Edits to a minibinder against a molybdopterin synthase sulfur carrier subunit

The target is the molybdopterin synthase sulfur carrier subunit from a Gammaproteobacteria bacterium.

Target sequence: MWVPRPGTMSPSKSVRLLYFAALAEALGMTAEEVPLPPGTDRVEDLLAWLRERGGPFASFTPERVQVTVNRQFAQASTPIAPGDEIALIPKRGT

Starting binder sequence: SEIDRKMKELKALYKKIKEKNLTEEHKEFLEDIYDNAIEQKRFLMKRLKKAKSEEEYQKILEEIEEHIDVAIFLLKRLEKIIEEEEQ

Predicted starting complex, target first:
């Protein structure tokens, strides 16, 4: 098994996004490392930034997507920081 | 394999929680988390078959484990919430 060296995937300015199920299918990808944009301090800021990317990202709203931060359920106001793992999981119905 | 071990843990958690008296909201969360994890593993296994290098292969294996770990933690969290509400 290949294991990354310490520092190979440096979290100093980025977050790791995990896209689940229908989100991954629509995007054609399951994970990515992205630089955390300036002023992106909370989950709601990240979701807004993702929506600005357009296409399938346009539907990334709190009503349609459940977010976790470091494997804990998160709210719109939950803080985020470089190095965080953020999962985006589609919500079924209301 | 490590993936098989983690999937067994996930399935056991799913079954354990499913047998409780669940609110409709908790039942939806349970099914959503589990179904999303199964579908995600299936997608990543398809990508694993297309890996072009040992480096890519190992990276995809790590992604599978990451997604399963998220699901396991979420089900453990859900279980604790349900238990707290029962008191």
């Amino acid at each position: 098994m290949w294991v990354p060296r310490p520092g190979t995937m440096s979290p100093s300015k980025s977050v790791r996004l995990l896209y689940f199920a229908a989100l991954a299918e629509a995007l054609g990808m399951t994970a990515e490392e992205v630089p955390l944009p300036p002023g992106t301090d909370r989950v709601e800021d990240l979701l807004a930034w993702l929506r600005e990317r357009g296409g399938p990202f346009a539907s990334f709203t709190p009503e349609r997507v459940q977010v976790t931060v470091n494997r804990q359920f998160a709210q719109a106001s939950t803080p985020i920081a470089p190095g965080d793992e953020i999962a985006l999981i589609p919500k079924r119905g209301t | 394999s490590e993936i098989d071990r983690k999937m067994k843990e996930l399935k056991a958690l799913y079954k354990k929680i499913k047998e409780k008296n669940l609110t409709e909201e908790h039942k939806e969360f349970l099914e959503d988390i589990y179904d999303n994890a199964i579908e995600q593993k299936r997608f990543l296994m398809k990508r694993l078959k297309k890996a072009k290098s040992e480096e890519e292969y190992q990276k995809i294996l790590e992604e599978i484990e990451e997604h399963i770990d998220v699901a396991i933690f979420l089900l453990k969290r859900l279980e604790k919430i349900i238990e707290e509400e029962e008191q």

Every structure and every effect on binding described here is a computational prediction, not a measurement.

1. Y57H replaces a tyrosine in the binder's third helix that makes no lasting contact with the target. Predicted affinity is essentially unchanged. The histidine does not engage the target either, so exchanging one ring for another here probably gives the interface nothing to respond to. The starting design remains the best design so far.

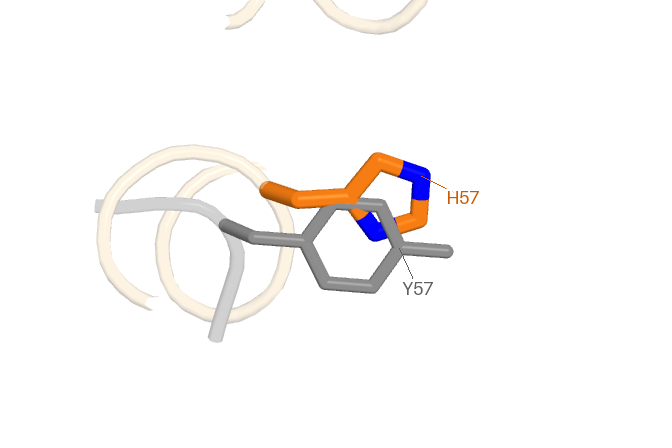
Y57H, with no target residue near enough to draw; in the close-ups the old side chain is gray, the new one orange and target residues blue. Throughout, dashed lines are the polar contacts of just the one model drawn; the text counts only contacts that most of the models share.

2. Q58Y puts an aromatic ring at the next position, where the binder's glutamine also has no steady partner on the target. The edit is predicted to be harmless but no help, and it is not kept. Tyr58 finds no stable contact despite its size. Elsewhere, binder Phe43 picks up target Ala24 and binder Glu39 moves away from target Glu25, small shifts with no evident benefit.

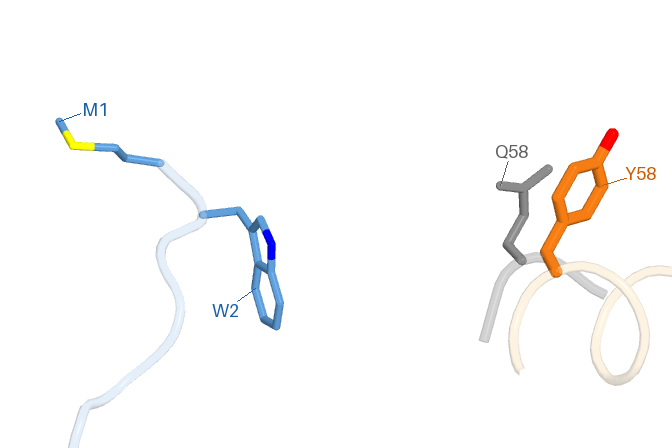
Q58Y, shown with target Met1 and Trp2.

3. N36L, E62L and V70D are made together. Binder Asn36, in the second helix, lies against target Phe20, Ala21, Ile89 and Pro90. In the third helix, Val70 also rests on target Phe20, while Glu62 has no regular contact. Predicted affinity falls sharply, and the binder can no longer be placed reliably on the target. A carboxylate at position 70 would be costly to bury against a phenyl ring, which makes V70D a plausible culprit, but the three edits cannot be separated.

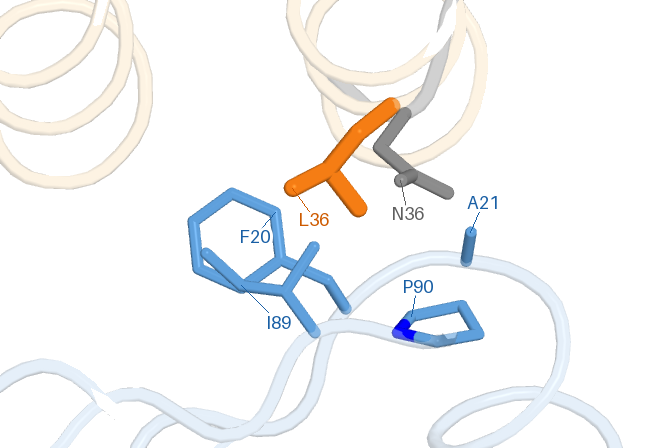
N36L, with the variant superimposed on the earlier design's pose, near target Phe20, Ala21, Ile89 and Pro90.

4. This variant combines D32W, E66Y and L74D. Binder Asp32 forms a salt bridge with target Arg92 and a hydrogen bond to its backbone. Binder Glu66 pairs with target Arg16 and touches Leu18, and binder Leu74 sits against target Thr68 and Phe73. The variant is predicted to bind far worse, with no dependable binding mode. It removes the acidic partners of two target arginines and puts a charge into a largely nonpolar contact, and any of these changes could contribute.

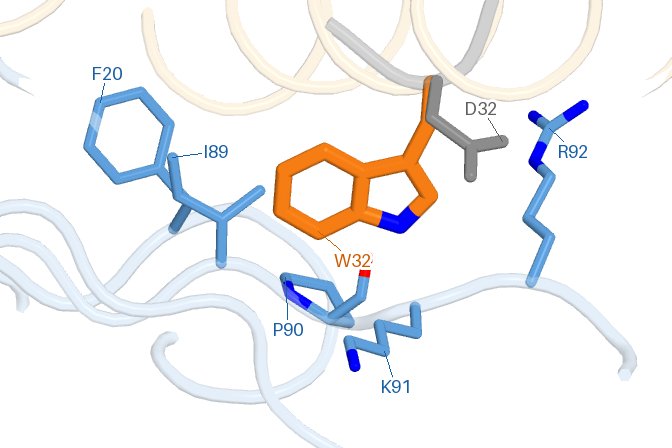
D32W, with the variant overlaid on the earlier design's pose, beside target Phe20, Ile89, Pro90, Lys91 and Arg92.

5. Q40R alters a second-helix glutamine that lies on target Phe20 and hydrogen bonds to the backbone of target Tyr19 and Ala21. The modelled interface deteriorates badly, and this edit alone is enough to leave the binder's position uncertain. There are no trustworthy new contacts to inspect. The likely explanation is that a site so close to the target's main chain cannot accommodate arginine's length and charge.

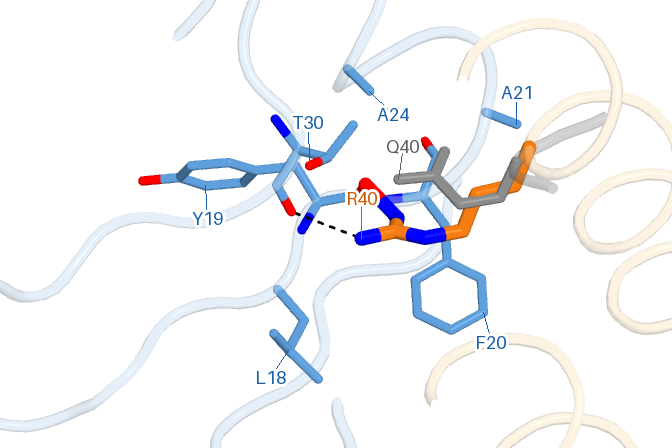
Q40R, surrounded by target Leu18, Tyr19, Phe20, Ala21, Ala24 and Thr30.

6. E55A trims a third-helix glutamate that has no persistent contact with the target. The variant is predicted to bind about as well as the starting design, which stays in place. Ala55 is equally uninvolved, so this position seems to matter little to the interface. Binder Glu39 again drifts away from target Glu25, to no apparent advantage.

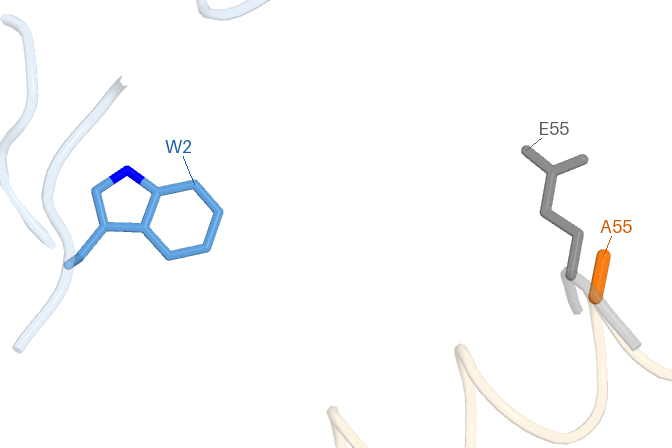
E55A, shown with target Trp2.

7. E39R, D69M and L74E come as a set. Binder Glu39 touches target Ala21 and sits near the like charge of target Glu25. Binder Asp69 makes a salt bridge with target Arg71, and binder Leu74 covers target Thr68 and Phe73. Predicted affinity drops steeply, and no convincing complex emerges. Arginine at 39 might have complemented target Glu25, but the variant also gives up an ion pair and again puts an acid at 74. Both variants with that acid fare badly, which suggests a need for a nonpolar residue without isolating it.

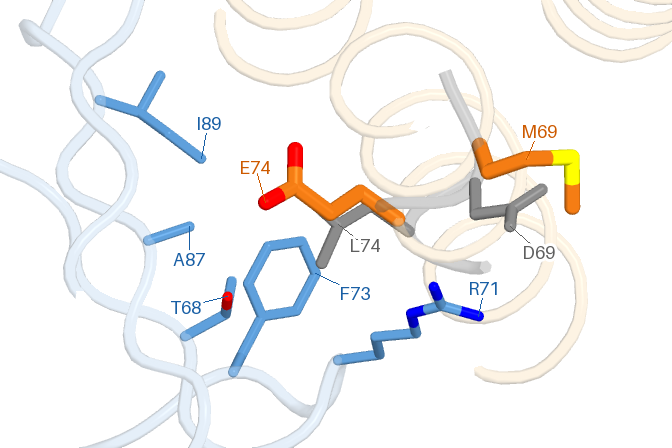
L74E and D69M, with target Thr68, Arg71, Phe73, Ala87 and Ile89.

8. E39K, Q40R and D69E change the binder's glutamate near target Glu25, its glutamine on the backbone of target Tyr19 and Ala21, and its aspartate paired with target Arg71. The variant is predicted to bind much more weakly and has no well-defined position on the target. Since Q40R does the same by itself, it is a sufficient explanation, and we learn little about the other two edits.

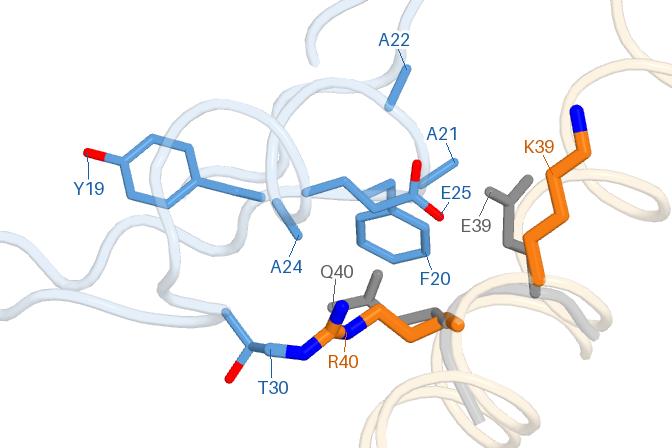
Q40R and E39K, with target Tyr19, Phe20, Ala21, Ala24, Glu25 and Thr30 among the residues drawn.

9. E39Q turns the binder glutamate that touches target Ala21, close to target Glu25, into an amide of similar size. Predicted affinity holds steady, and the edit is not carried forward. Gln39 only grazes Ala21, and the like-charge pairing is gone. Either that repulsion costs little, or the relief is offset by looser packing.

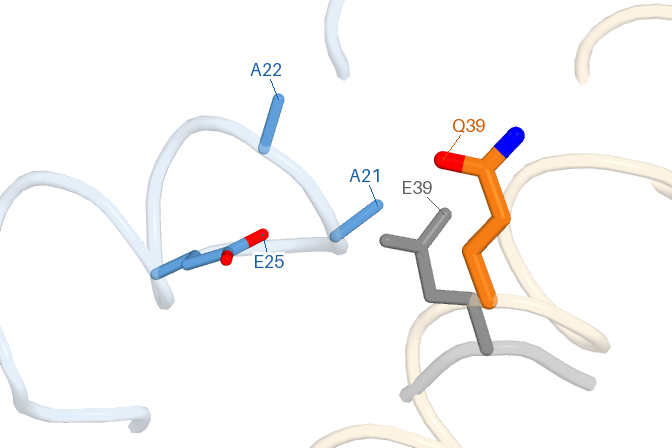
E39Q, next to target Ala21, Ala22 and Glu25.

10. F29R replaces a phenylalanine in the binder's second helix that has no consistent contact with the target. Predicted affinity rises markedly, and this variant becomes the best design so far. Arg29 lies against target Phe73, while binder Leu74 gains a contact with target Gln72 and binder Phe43 one with target Ala24. Arginine's long, flexible side chain apparently reaches a ring that the phenylalanine did not. Its guanidinium group could add a cation–π interaction, though that is an inference from the chemistry.

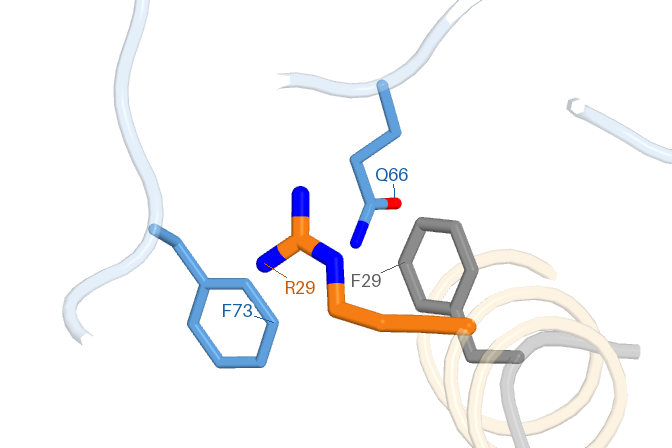
F29R, with target Gln66 and Phe73.

11. F73H, made on the Arg29 design, changes the binder's own Phe73, which rests against target Arg71. The swap is predicted to be neutral and is not kept. His73 preserves the contact with Arg71, suggesting that either flat ring can serve there. Binder Leu74 loses its touch on target Gln72 at no clear cost, so that contact is unlikely to explain the previous gain.

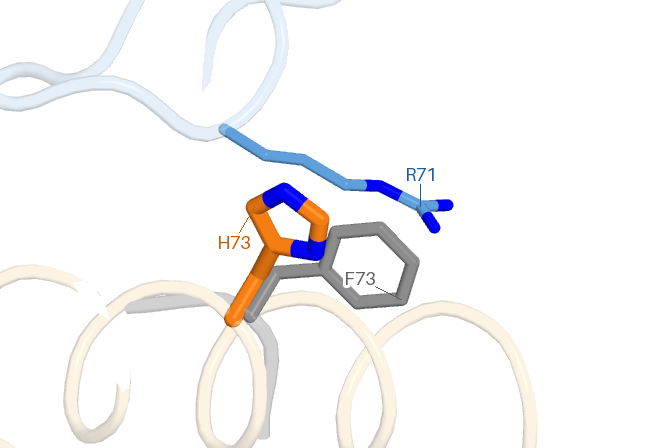
F73H in the binder, beside target Arg71.

12. N36Q, E39F and L78V are applied together. In the best design so far, binder Asn36 contacts target Ala21, Ile89 and Pro90 and hydrogen bonds to the Pro90 backbone. Binder Glu39 only brushes target Ala21, and binder Leu78 touches target Phe73. The modelled interface deteriorates greatly. Yet Gln36 keeps the asparagine's contacts, Phe39 settles on Ala21 and Val78 still reaches target Phe73. Elsewhere, binder Arg47 loses its hydrogen bond to target Thr30 and binder Leu74 leaves target Gln72, while binder Asp32 regains its salt bridge to target Arg92. These contacts do not explain so large a decline, and no single edit can be blamed.

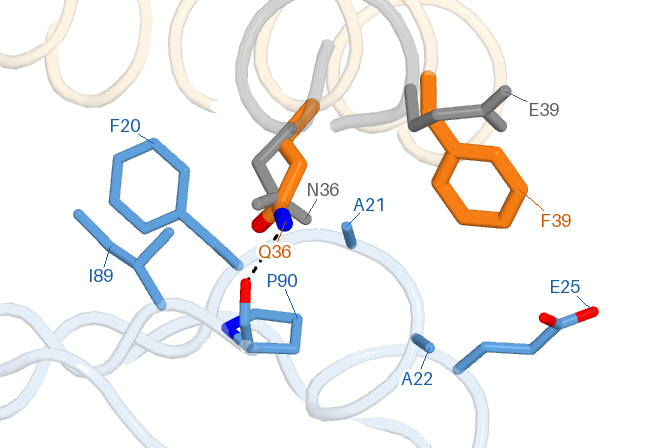
N36Q and E39F, with target Phe20, Ala21, Ala22, Glu25, Ile89 and Pro90.

13. E66R reverses the charge of a binder residue that lies on target Arg16 and Leu18, forming a salt bridge with Arg16 while sitting near target Glu85. The edit is predicted to be harmful. Arg66 still packs against Arg16 and Leu18, but the ion pair has become a meeting of two positive charges, and the hydrogen bond from binder Arg47 to target Thr30 disappears too. Complementing Arg16 seems to matter more here than avoiding Glu85.

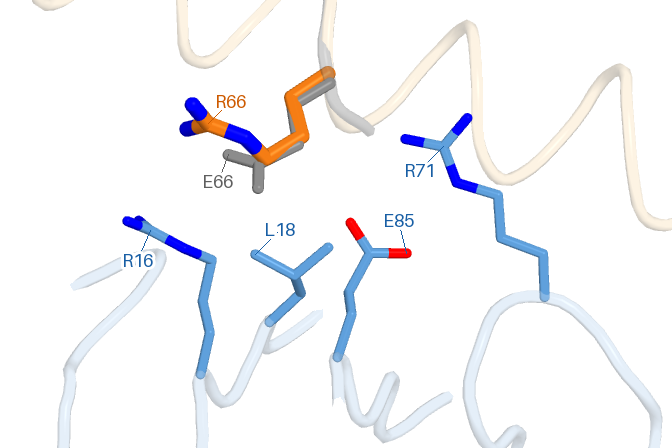
E66R, with target Arg16, Leu18, Arg71 and Glu85.

14. D32Y replaces the binder aspartate that, in the best design so far, lies against target Arg92. The variant is predicted to bind far more weakly. Tyr32 does find partners, packing on target Ile89, Pro90 and Lys91 and hydrogen bonding to the backbone of the first two. However, it leaves Arg92, binder Asn36 loses its hydrogen bond to target Pro90, and binder Ile33 and Val70 lose touch with target Phe73 and Arg71, respectively. The bulky ring probably wins its contacts at the expense of its neighbors' fit, while also removing a negative charge from a basic stretch of the target.

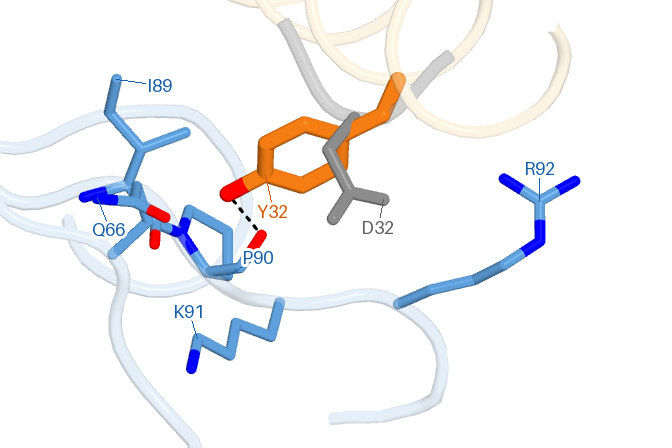
D32Y, with target Gln66, Ile89, Pro90, Lys91 and Arg92.

15. Q40T returns to the binder glutamine that lies on target Phe20 and bonds to the backbone of target Tyr19 and Ala21. Predicted affinity rises substantially, making this the best design so far, with Arg29 retained. Thr40 keeps the Phe20 contact and the hydrogen bond to Ala21, giving up the one to Tyr19. Binder Glu63 now touches target Ala31 and binder Asp69 recovers its salt bridge with target Arg71, though several other contacts with Arg71 and Gln72 lapse. Taken with the result for arginine, this suggests a tight site where a short polar side chain lets the helix seat better while still bonding to the main chain.

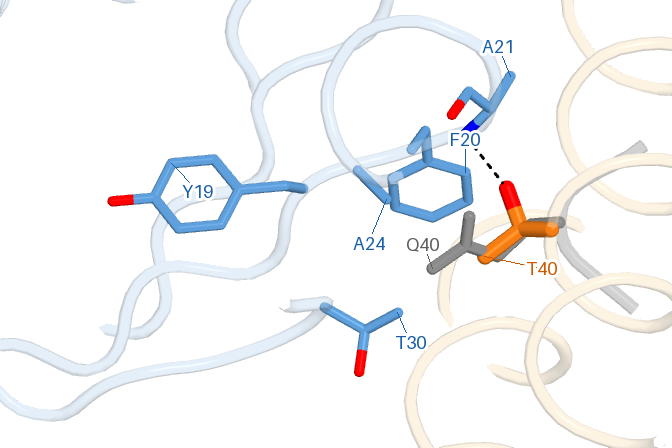
Q40T, with target Tyr19, Phe20, Ala21, Ala24 and Thr30.

16. F43Q, L74M and R77Q are added to the design carrying Arg29 and Thr40. Binder Phe43 lies against target Glu25 and Thr30, Leu74 against target Thr68 and Phe73, and Arg77 against target Phe73. The variant is predicted to bind more tightly, and all three edits are kept. Gln43 stays beside Glu25 and hydrogen bonds to the backbone of target Ala21. Met74 keeps the leucine's contacts and extends to target Ile89. Gln77 packs on target Gln72 and Phe73 and bonds to the backbone of Arg71 and Phe73. Binder Ile81 also comes onto target Phe73 as binder Ile33 leaves it. The new backbone hydrogen bonds and broader nonpolar packing could each help, but the gain belongs to the set.

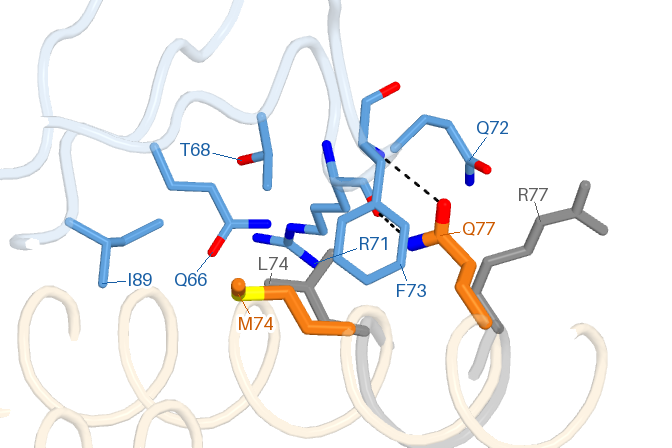
L74M and R77Q, with target Gln66, Thr68, Arg71, Gln72, Phe73 and Ile89.

This last variant is the best overall. It carries F29R, Q40T, F43Q, L74M and R77Q, has a confidently modelled interface, and is predicted to bind far better than the starting design.

Final binder sequence: SEIDRKMKELKALYKKIKEKNLTEEHKERLEDIYDNAIETKRQLMKRLKKAKSEEEYQKILEEIEEHIDVAIFMLKQLEKIIEEEEQ

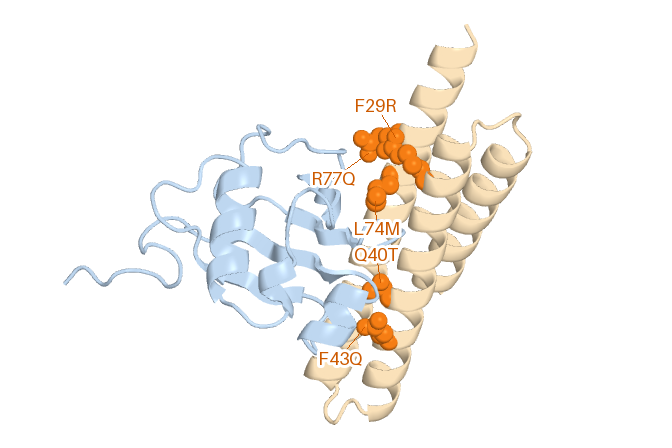
The final complex, with the target in pale blue, the binder in pale orange and the side chains that differ from the start as orange spheres.

The predictions favor a binder whose second and third helices cover target Phe20 and Phe73 while hydrogen bonding to the nearby backbone. The clearest preferences are for a short polar residue, threonine, at binder position 40 on Phe20, and for arginine at 29 reaching target Phe73. Glutamines at binder 43 and 77 with methionine at 74 are favored as a group. Binder Asn36 on target Pro90, Val70 on target Phe20, and Arg47, Glu63 and His67 around target Thr30 fill out the modelled interface, although none was tested alone.

Acidic binder residues face the target's arginines: Glu66 at Arg16, Asp69 at Arg71, and Asp32 and Asp35 at Arg92, with direct support from single edits at 66 and 32. The predictions argue against arginine at binder 40 or 66 and a bulky aromatic at 32, and, less certainly, against acids at the nonpolar positions 70 and 74. Glutamine at 39, histidine at 73 and the edits tried at 55, 57 and 58 are predicted to be tolerated but to add nothing.